User: The target is bacterial ribose 1,5-bisphosphate phosphokinase PhnN.

Target sequence: MRRGRLVYVMGASGSGKDSLLQALRPRLRGCPAVFARRYITRPAASRGERHIAVSPERFAAMRAAGHFVMDWQSHGLCYGIGKGIEATLEHGHVVLMNGSREYLSEALRRYPALMPVLVEVDPAVLRSRLLARGRESGADIEERIARASLSADYPESLCRVDNSGPLEASVECFYELIRKWM

Starting binder: REFLKKPLSVEEFILIAQDVELDSKDERKKFLSSLVADSGNYEFSDEDIKKVAEKYALDEKDIRKILSQ

Here is the predicted structure of the unmutated complex.
């Protein structure tokens, strides 16, 4: 059995990354592929998904004790990936993780063979989605679009998944990228 | 022929259950079977079997069967 591969998934807020990953889960049933849980310092009351909510104090203690193989900060919150993914990778499973664009260079230093994946959406589609939700001001929407449009220096190994169209098409595209490593 | 993967410790089984998503009982069984494949022998105590079974929400007999290949 060969070593598994870490799939580092990125995407701007509103790209539909979380919906895409949710839809990808049943498509991967029966495959040697699992999702890493994220530890997040987001309060429990705002928790709405698969992350593990921890207090800032507990997060700091866990980091100091060496529980995380990766950790980063974004928008005043701390994020961590537990070291249980190491044994999972060594025993031949693909591990998908929800990562940040800003932490990618550090993640690559730790896992040079990781597969970076960027979930993309056309700015016009992103604007339309944010307007339809009615939760952001026009200024907030334009700021999010500007952040999504800013380029980082991505590695040549970057894979892109277009999420501007039907979700099912994006899921199949993503699955086909991962299938090579299963 | 390639060398066998070294067996996981009880602590590693516990960490995996905490740090990766495993949704259903069948999925947890399949995952564990795949995880221990091509490993050396597992010689867990009854206490260790109970810990792993509890953490994975599986029967102890399933854990013993999986570890015995």
């Amino acid at each position: 059995m060969r070593r598994g591969r870490l799939v580092y998934v990125m995407g701007a807020s509103g790209s539909g990354k979380d919906s895409l990953l949710q839809a990808l889960r049943p498509r991967l049933r029966g495959c040697p592929a699992v999702f890493a849980r994220r530890y997040i310092t987001r309060p429990a009351a705002s928790r709405g998904e698969r992350h593990i909510a921890v207090s800032p104090e507990r997060f700091a203690a866990m980091r100091a004790a060496g529980h995380f193989v990766m950790d980063w900060q974004s928008h005043g919150l701390c994020y961590g990936i537990g070291k249980g993914i190491e044994a999972t990778l060594e025993h031949g499973h693909v591990v998908l993780m929800n990562g940040s664009r800003e932490y990618l260079s550090e993640a690559l230093r730790r896992y040079p063979a990781l597969m970076p994946v960027l979930v993309e959406v056309d700015p016009a589609v992103l604007r339309s989605r944010l307007l339809a939700r009615g939760r952001e001001s026009g200024a907030d929407i334009e700021e999010r679009i500007a952040r999504a449009s800013l380029s980082a220096d991505y590695p040549e190994s970057l894979c892109r998944v277009d999420n501007s169209g039907p979700l099912e098409a994006s899921v199949e595209c993503f699955y086909e990228l991962i299938r090579k490593w299963m | 022929r390639e060398f066998l993967k070294k067996p996981l410790s009880v602590e590693e089984f516990i960490l995996i259950a905490q740090d990766v998503e495993l949704d259903s009982k069948d999925e947890r069984k399949k995952f564990l079977s795949s995880l221990v494949a091509d490993s050396g022998n597992y010689e867990f105590s009854d206490e260790d079997i109970k810990k792993v079974a509890e953490k994975y929400a599986l029967d102890e007999k399933d854990i013993r069967k999986i570890l015995s290949q």

Expert: Every structure and binding outcome here is a computational prediction, not a measurement.

User: Binder Ile16 rests against target Gly84 and Ala87, while Leu22 grazes target Val34 and Arg37. True or false: I16N with L22Q would cost binding.

Expert: True, predicted binding falls sharply, and no reliable pose emerges. Making both hydrophobic side chains polar may weaken the interface, but their effects cannot be separated.

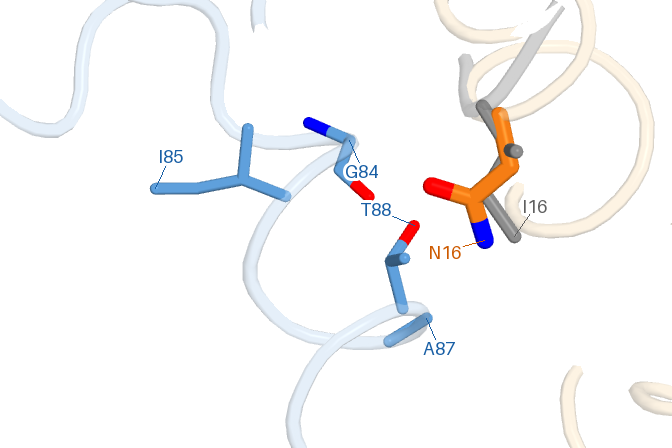
I16N overlaid on the earlier pose near target Gly84 and Ala87, with the old side chain gray, the new one orange and target residues blue. Throughout, dashed lines are the polar contacts of just the one model drawn; the text follows the consensus of the predictions, so the two can differ.

User: Binder Gln18 only brushes target Arg37, Tyr39 and Ile52. Does Q18Y impair binding?

Expert: Yes, predicted binding is impaired. Tyrosine makes the same glancing contacts, while binder Lys5 loses target Met1 and binder Ile16 loses target Ala87. The ring may unsettle the fit without adding useful packing.

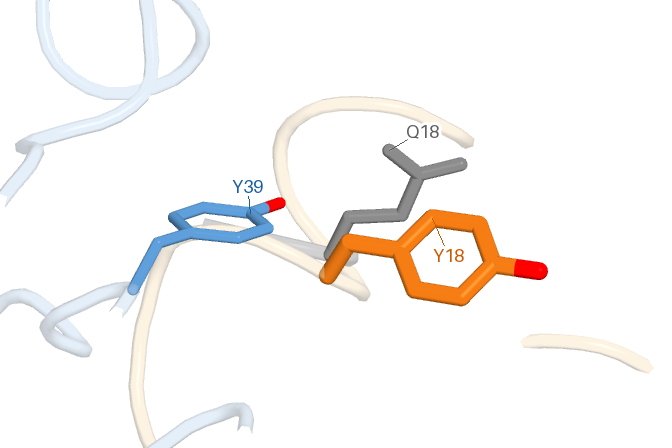
Q18Y beside target Tyr39.

User: Binder Val20 touches target Val34 and hydrogen-bonds through its backbone to target Arg37. Binder Phe31 lies against target Val34, Thr88 and His93. Do V20Q and F31T make a better or worse binder?

Expert: A worse one, as modelled. Gln20 keeps target Val34 and hydrogen-bonds to target Thr88, but loses the backbone bond, and Thr31 makes no lasting contact. The pair probably gives up valuable hydrophobic packing.

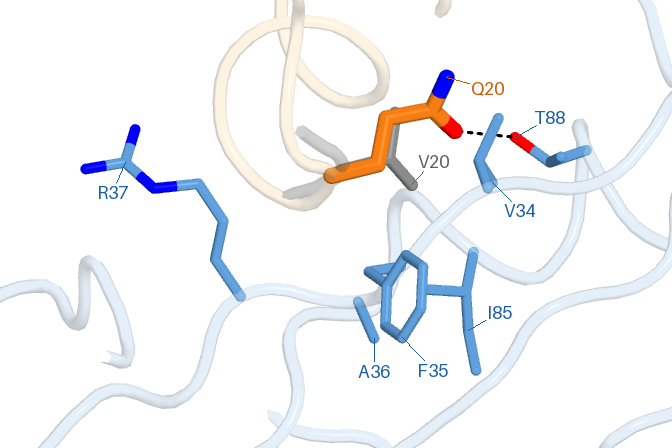
V20Q near target Val34, Arg37 and Thr88.

User: Binder Lys30 has no stable target contact. True or false: K30E would cost binding.

Expert: False; it gains predicted binding and becomes the current lead. Glu30 forms a salt bridge with target Arg29, and binder Asp23 gains one with target Arg25. Replacing a positive charge with a negative one likely suits this arginine-rich patch.

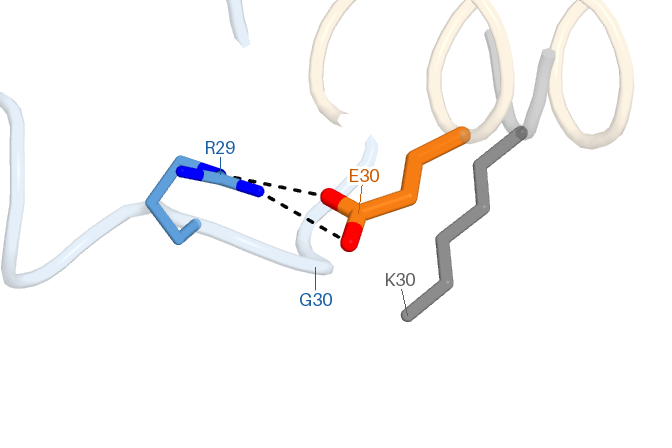
K30E beside target Arg29 and Gly30.

User: Binder Glu12 touches target Ala87, and Ser24 skims target Arg29. Does adding E12M and S24N to the current lead impair binding?

Expert: Yes, severely, in the prediction. Met12 still touches target Ala87, Asn24 has no steady partner, and binder Lys6, Gln18 and Glu21 lose backbone hydrogen bonds to the target. The local contacts do not explain so large a drop.

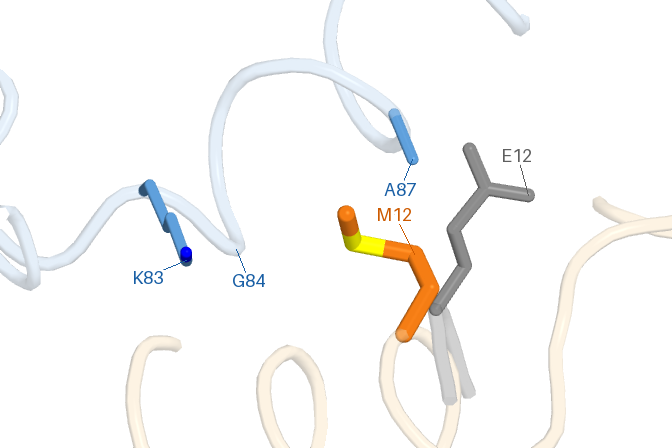
E12M near target Lys83, Gly84 and Ala87.

User: Binder Leu35 sits against target His91 and His93. Is the binder better or worse with L35F plus E12D, which shortens the side chain touching target Ala87?

Expert: It is predicted to be worse. Phe35 keeps both histidines, but Asp12 no longer reaches target Ala87. Lost reach or added bulk could be responsible.

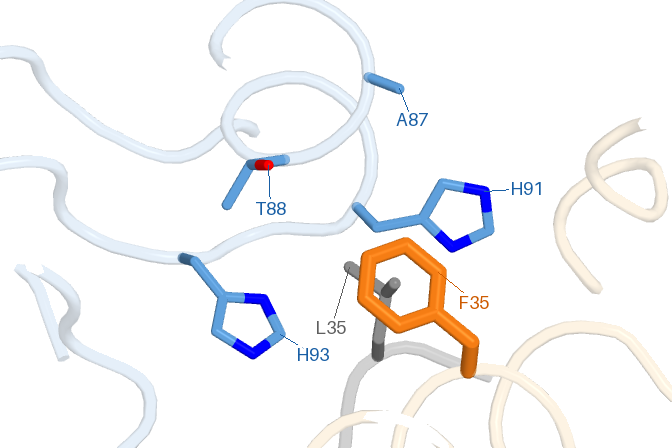
L35F beside target His91 and His93.

User: Binder Leu8 contacts target His91, while Glu27 forms a salt bridge with target Arg25 and touches target Arg29. True or false: L8I with E27K would cost binding.

Expert: True, some predicted binding is lost. Ile8 loses its contact, and Lys27 turns to target Val34 and the backbone of target Cys31 and Ala33. A positive charge plausibly suits the arginines poorly, though either mutation could contribute.

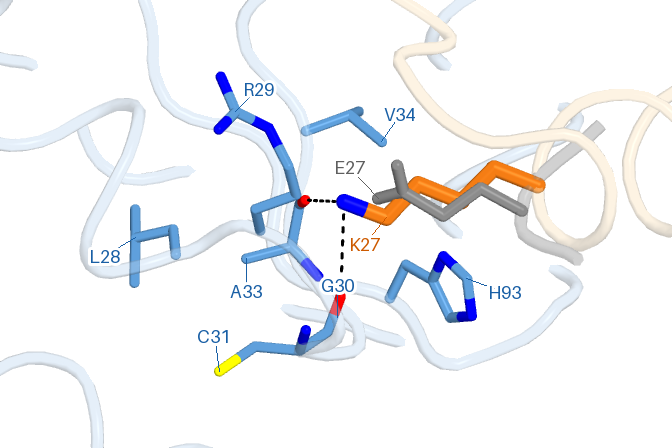
E27K near target Arg29, Cys31, Ala33 and Val34, with the old binder overlaid on the new pose.

User: Binder Leu8 and Ile16 touch target His91 and Ala87, respectively. Does L8Y with I16Y impair binding?

Expert: Yes, modelled binding weakens and the pose shifts. Tyr8 has no steady contact, Tyr16 lies against target Lys83 and Gly84, and binder Lys5 and Lys6 also lose target His91. The rings may be too large for the original fit.

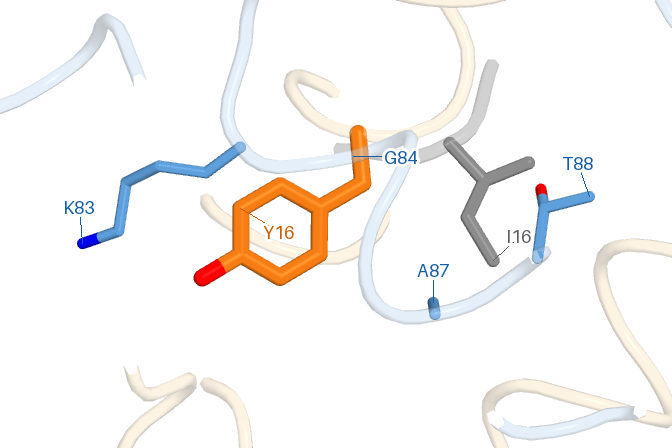
I16Y near target Lys83, Gly84 and Ala87.

User: Binder Gln18 now hydrogen-bonds through its backbone to target Arg37. Does Q18K make a better or worse binder?

Expert: Neither; predicted binding stays comparable, and the current lead stands. Lysine keeps that backbone bond. Perhaps a flexible side chain fits here more easily than tyrosine's ring.

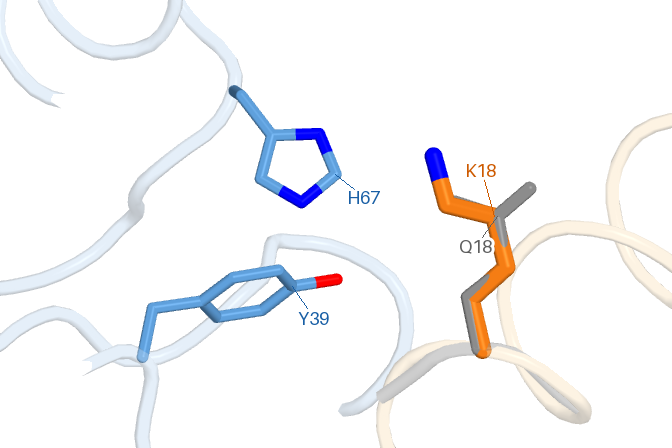
Q18K near target Tyr39 and His67.

User: Binder Lys5 touches target Met1 and His91, while Val52 has no lasting target contact. True or false: K5Y with V52I would cost binding.

Expert: False; predicted binding improves, and both mutations join K30E in the current lead. Tyr5 spreads across target Met1, Glu90, His91 and Gly92 and hydrogen-bonds to the backbone of target Arg2. Ile52 stays off the interface. The ring's broader packing is a plausible cause, but neither mutation is tested alone.

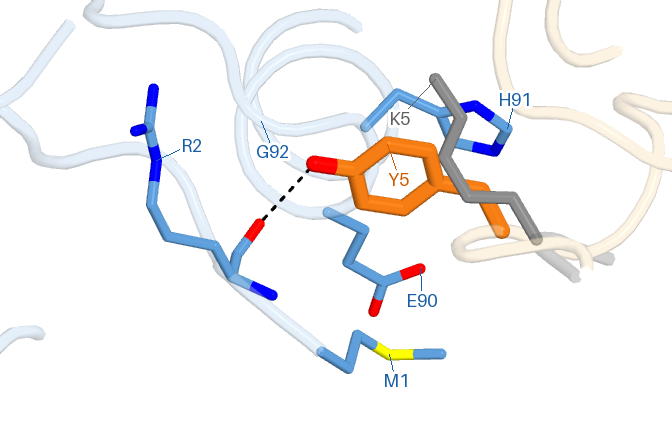
K5Y among target Met1, Arg2, Glu90, His91 and Gly92.

User: Binder Leu4 grazes target Met1, and Ala17 grazes target Arg37. Does L4V with A17L impair binding?

Expert: Yes, predicted binding declines. Both new residues make the same faint contacts, which leaves the loss unexplained.

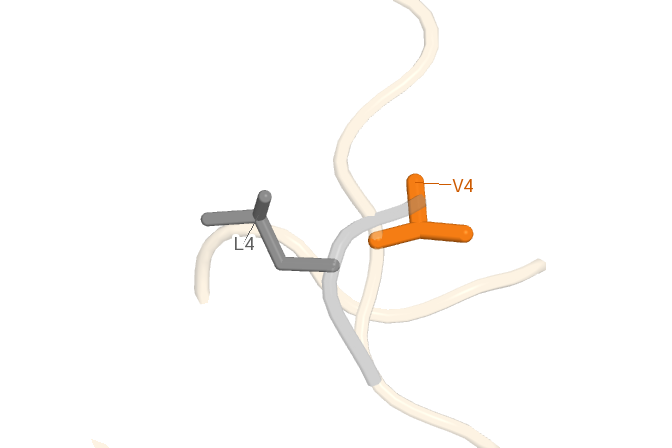
L4V, with no target residue close enough to be drawn.

User: Binder Ile16 rests on target Ala87. Does I16L alone make a better or worse binder?

Expert: A worse binder, by prediction. Leucine touches target Thr88 instead, and binder Glu21 loses its salt bridge with target Arg50. Since the two side chains are isomers, shape probably matters against this target helix.

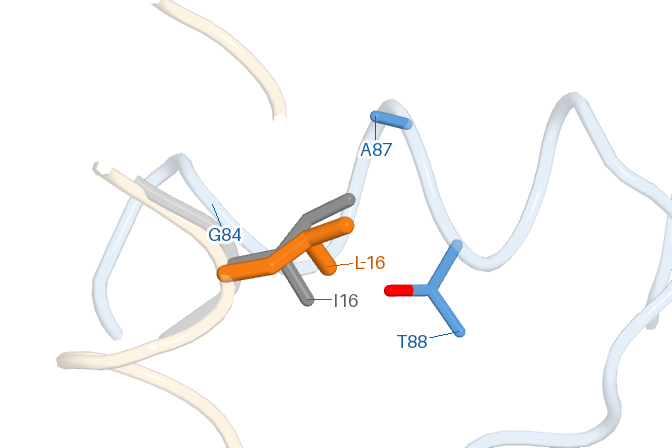
I16L near target Gly84, Ala87 and Thr88.

User: Binder Glu12 touches target Ala87 near the like-charged target Glu90, and binder Leu35 contacts target His91 and His93. True or false: E12R with L35K would cost binding.

Expert: True, and the predicted loss is large. Arg12 keeps target Ala87 but forms no salt bridge, and Lys35 retains only target His91. Binder Tyr5 also loses target Arg2, Glu90 and His91. The pair may disrupt packing around the histidines.

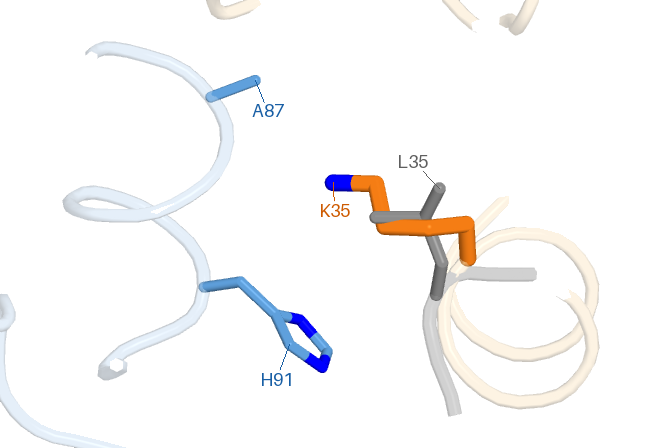
L35K near target Ala87 and His91, with the old binder overlaid on the new pose.

User: Binder Asp19 hydrogen-bonds to target Tyr39 and the backbones of target Arg37, Lys83 and Gly84, while binder Ile16 touches target Ala87. Does I16Y with D19M impair binding?

Expert: Yes, predicted binding drops steeply, leaving no dependable pose. Methionine cannot reproduce aspartate's side-chain hydrogen bonds, a likely cause, although I16Y also appears in an earlier unfavorable round.

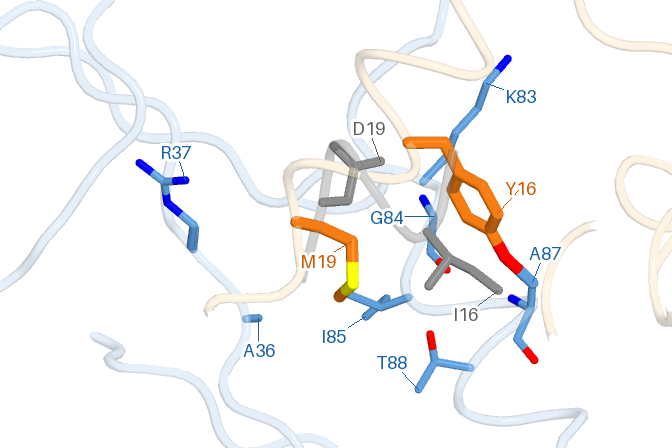
D19M and I16Y near target Arg37, Lys83, Gly84 and Ala87.

User: Binder Glu21 forms salt bridges with target Arg25 and Arg50 and pairs backbones with target Phe35. Does E21Y make a better or worse binder?

Expert: Neither; computed binding is similar, so the current lead stays. Tyr21 keeps the backbone pairing, lies against target Phe35, Ala36, Arg37 and Arg50, and hydrogen-bonds to the backbone of that last arginine. These contacts apparently offset the lost salt bridges.

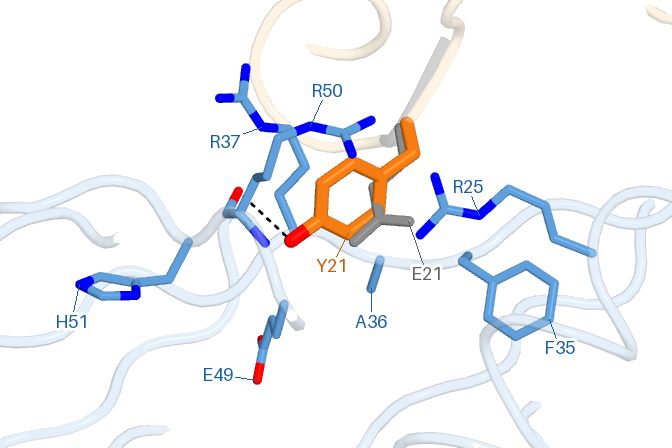
E21Y among target Arg25, Phe35, Arg37 and Arg50.

User: Binder Asp26 skims target Arg29, with which binder Glu30 forms a salt bridge. True or false: D26W with E30D would cost binding.

Expert: False; predicted binding is retained, without displacing the current lead. Trp26 leans on target Arg29, while Asp30 loses the bridge and only brushes target Gly30. The new packing may compensate, or avoiding lysine at binder position 30 may matter more than the bridge itself.

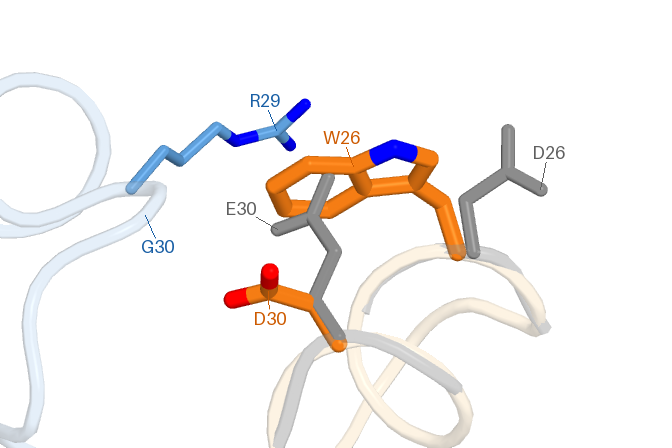
D26W and E30D beside target Arg29 and Gly30.

User: Which design is best overall?

Expert: The one carrying K5Y, K30E and V52I. It is predicted to bind better than the starting design, with a confidently modelled interface.

Final binder: REFLYKPLSVEEFILIAQDVELDSKDERKEFLSSLVADSGNYEFSDEDIKKIAEKYALDEKDIRKILSQ

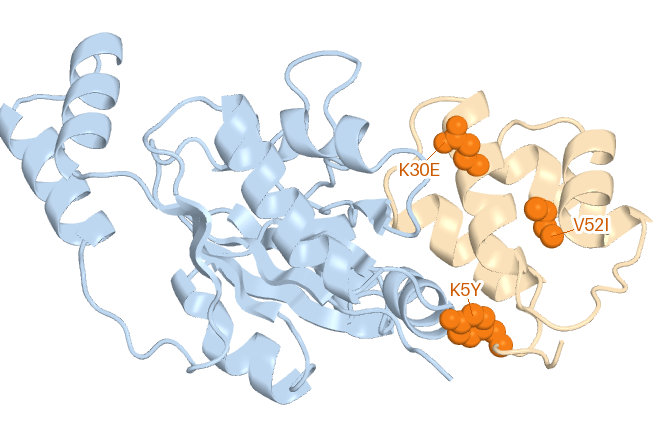
The final complex, with the target pale blue, the binder pale orange and side chains that differ from the start as orange spheres.

User: What does this target want from a binder?

Expert: The predictions favor a central run of binder Asp19, Val20 and residue 21, hydrogen-bonded along target Phe35 to Arg37. Aspartate at 19 also links target Tyr39, Lys83 and Gly84, while position 21 accepts glutamate or tyrosine.

Around that, they favor well-fitted hydrophobic binder residues: Ile16 against target Ala87, Phe31 over target Val34 and Thr88, and Leu8 and Leu35 at the target histidines, with Tyr5 spanning target Met1 and His91. Acidic binder residues at 23, 27 and 30 complement target Arg25, Arg29 and Arg50.

They argue against lysine facing those arginines, tyrosine at binder position 18, polar replacements in the hydrophobic patches, and even leucine in place of Ile16. Binder Glu12 also seems worth keeping, though the evidence there, as at most of these positions, comes from paired mutations.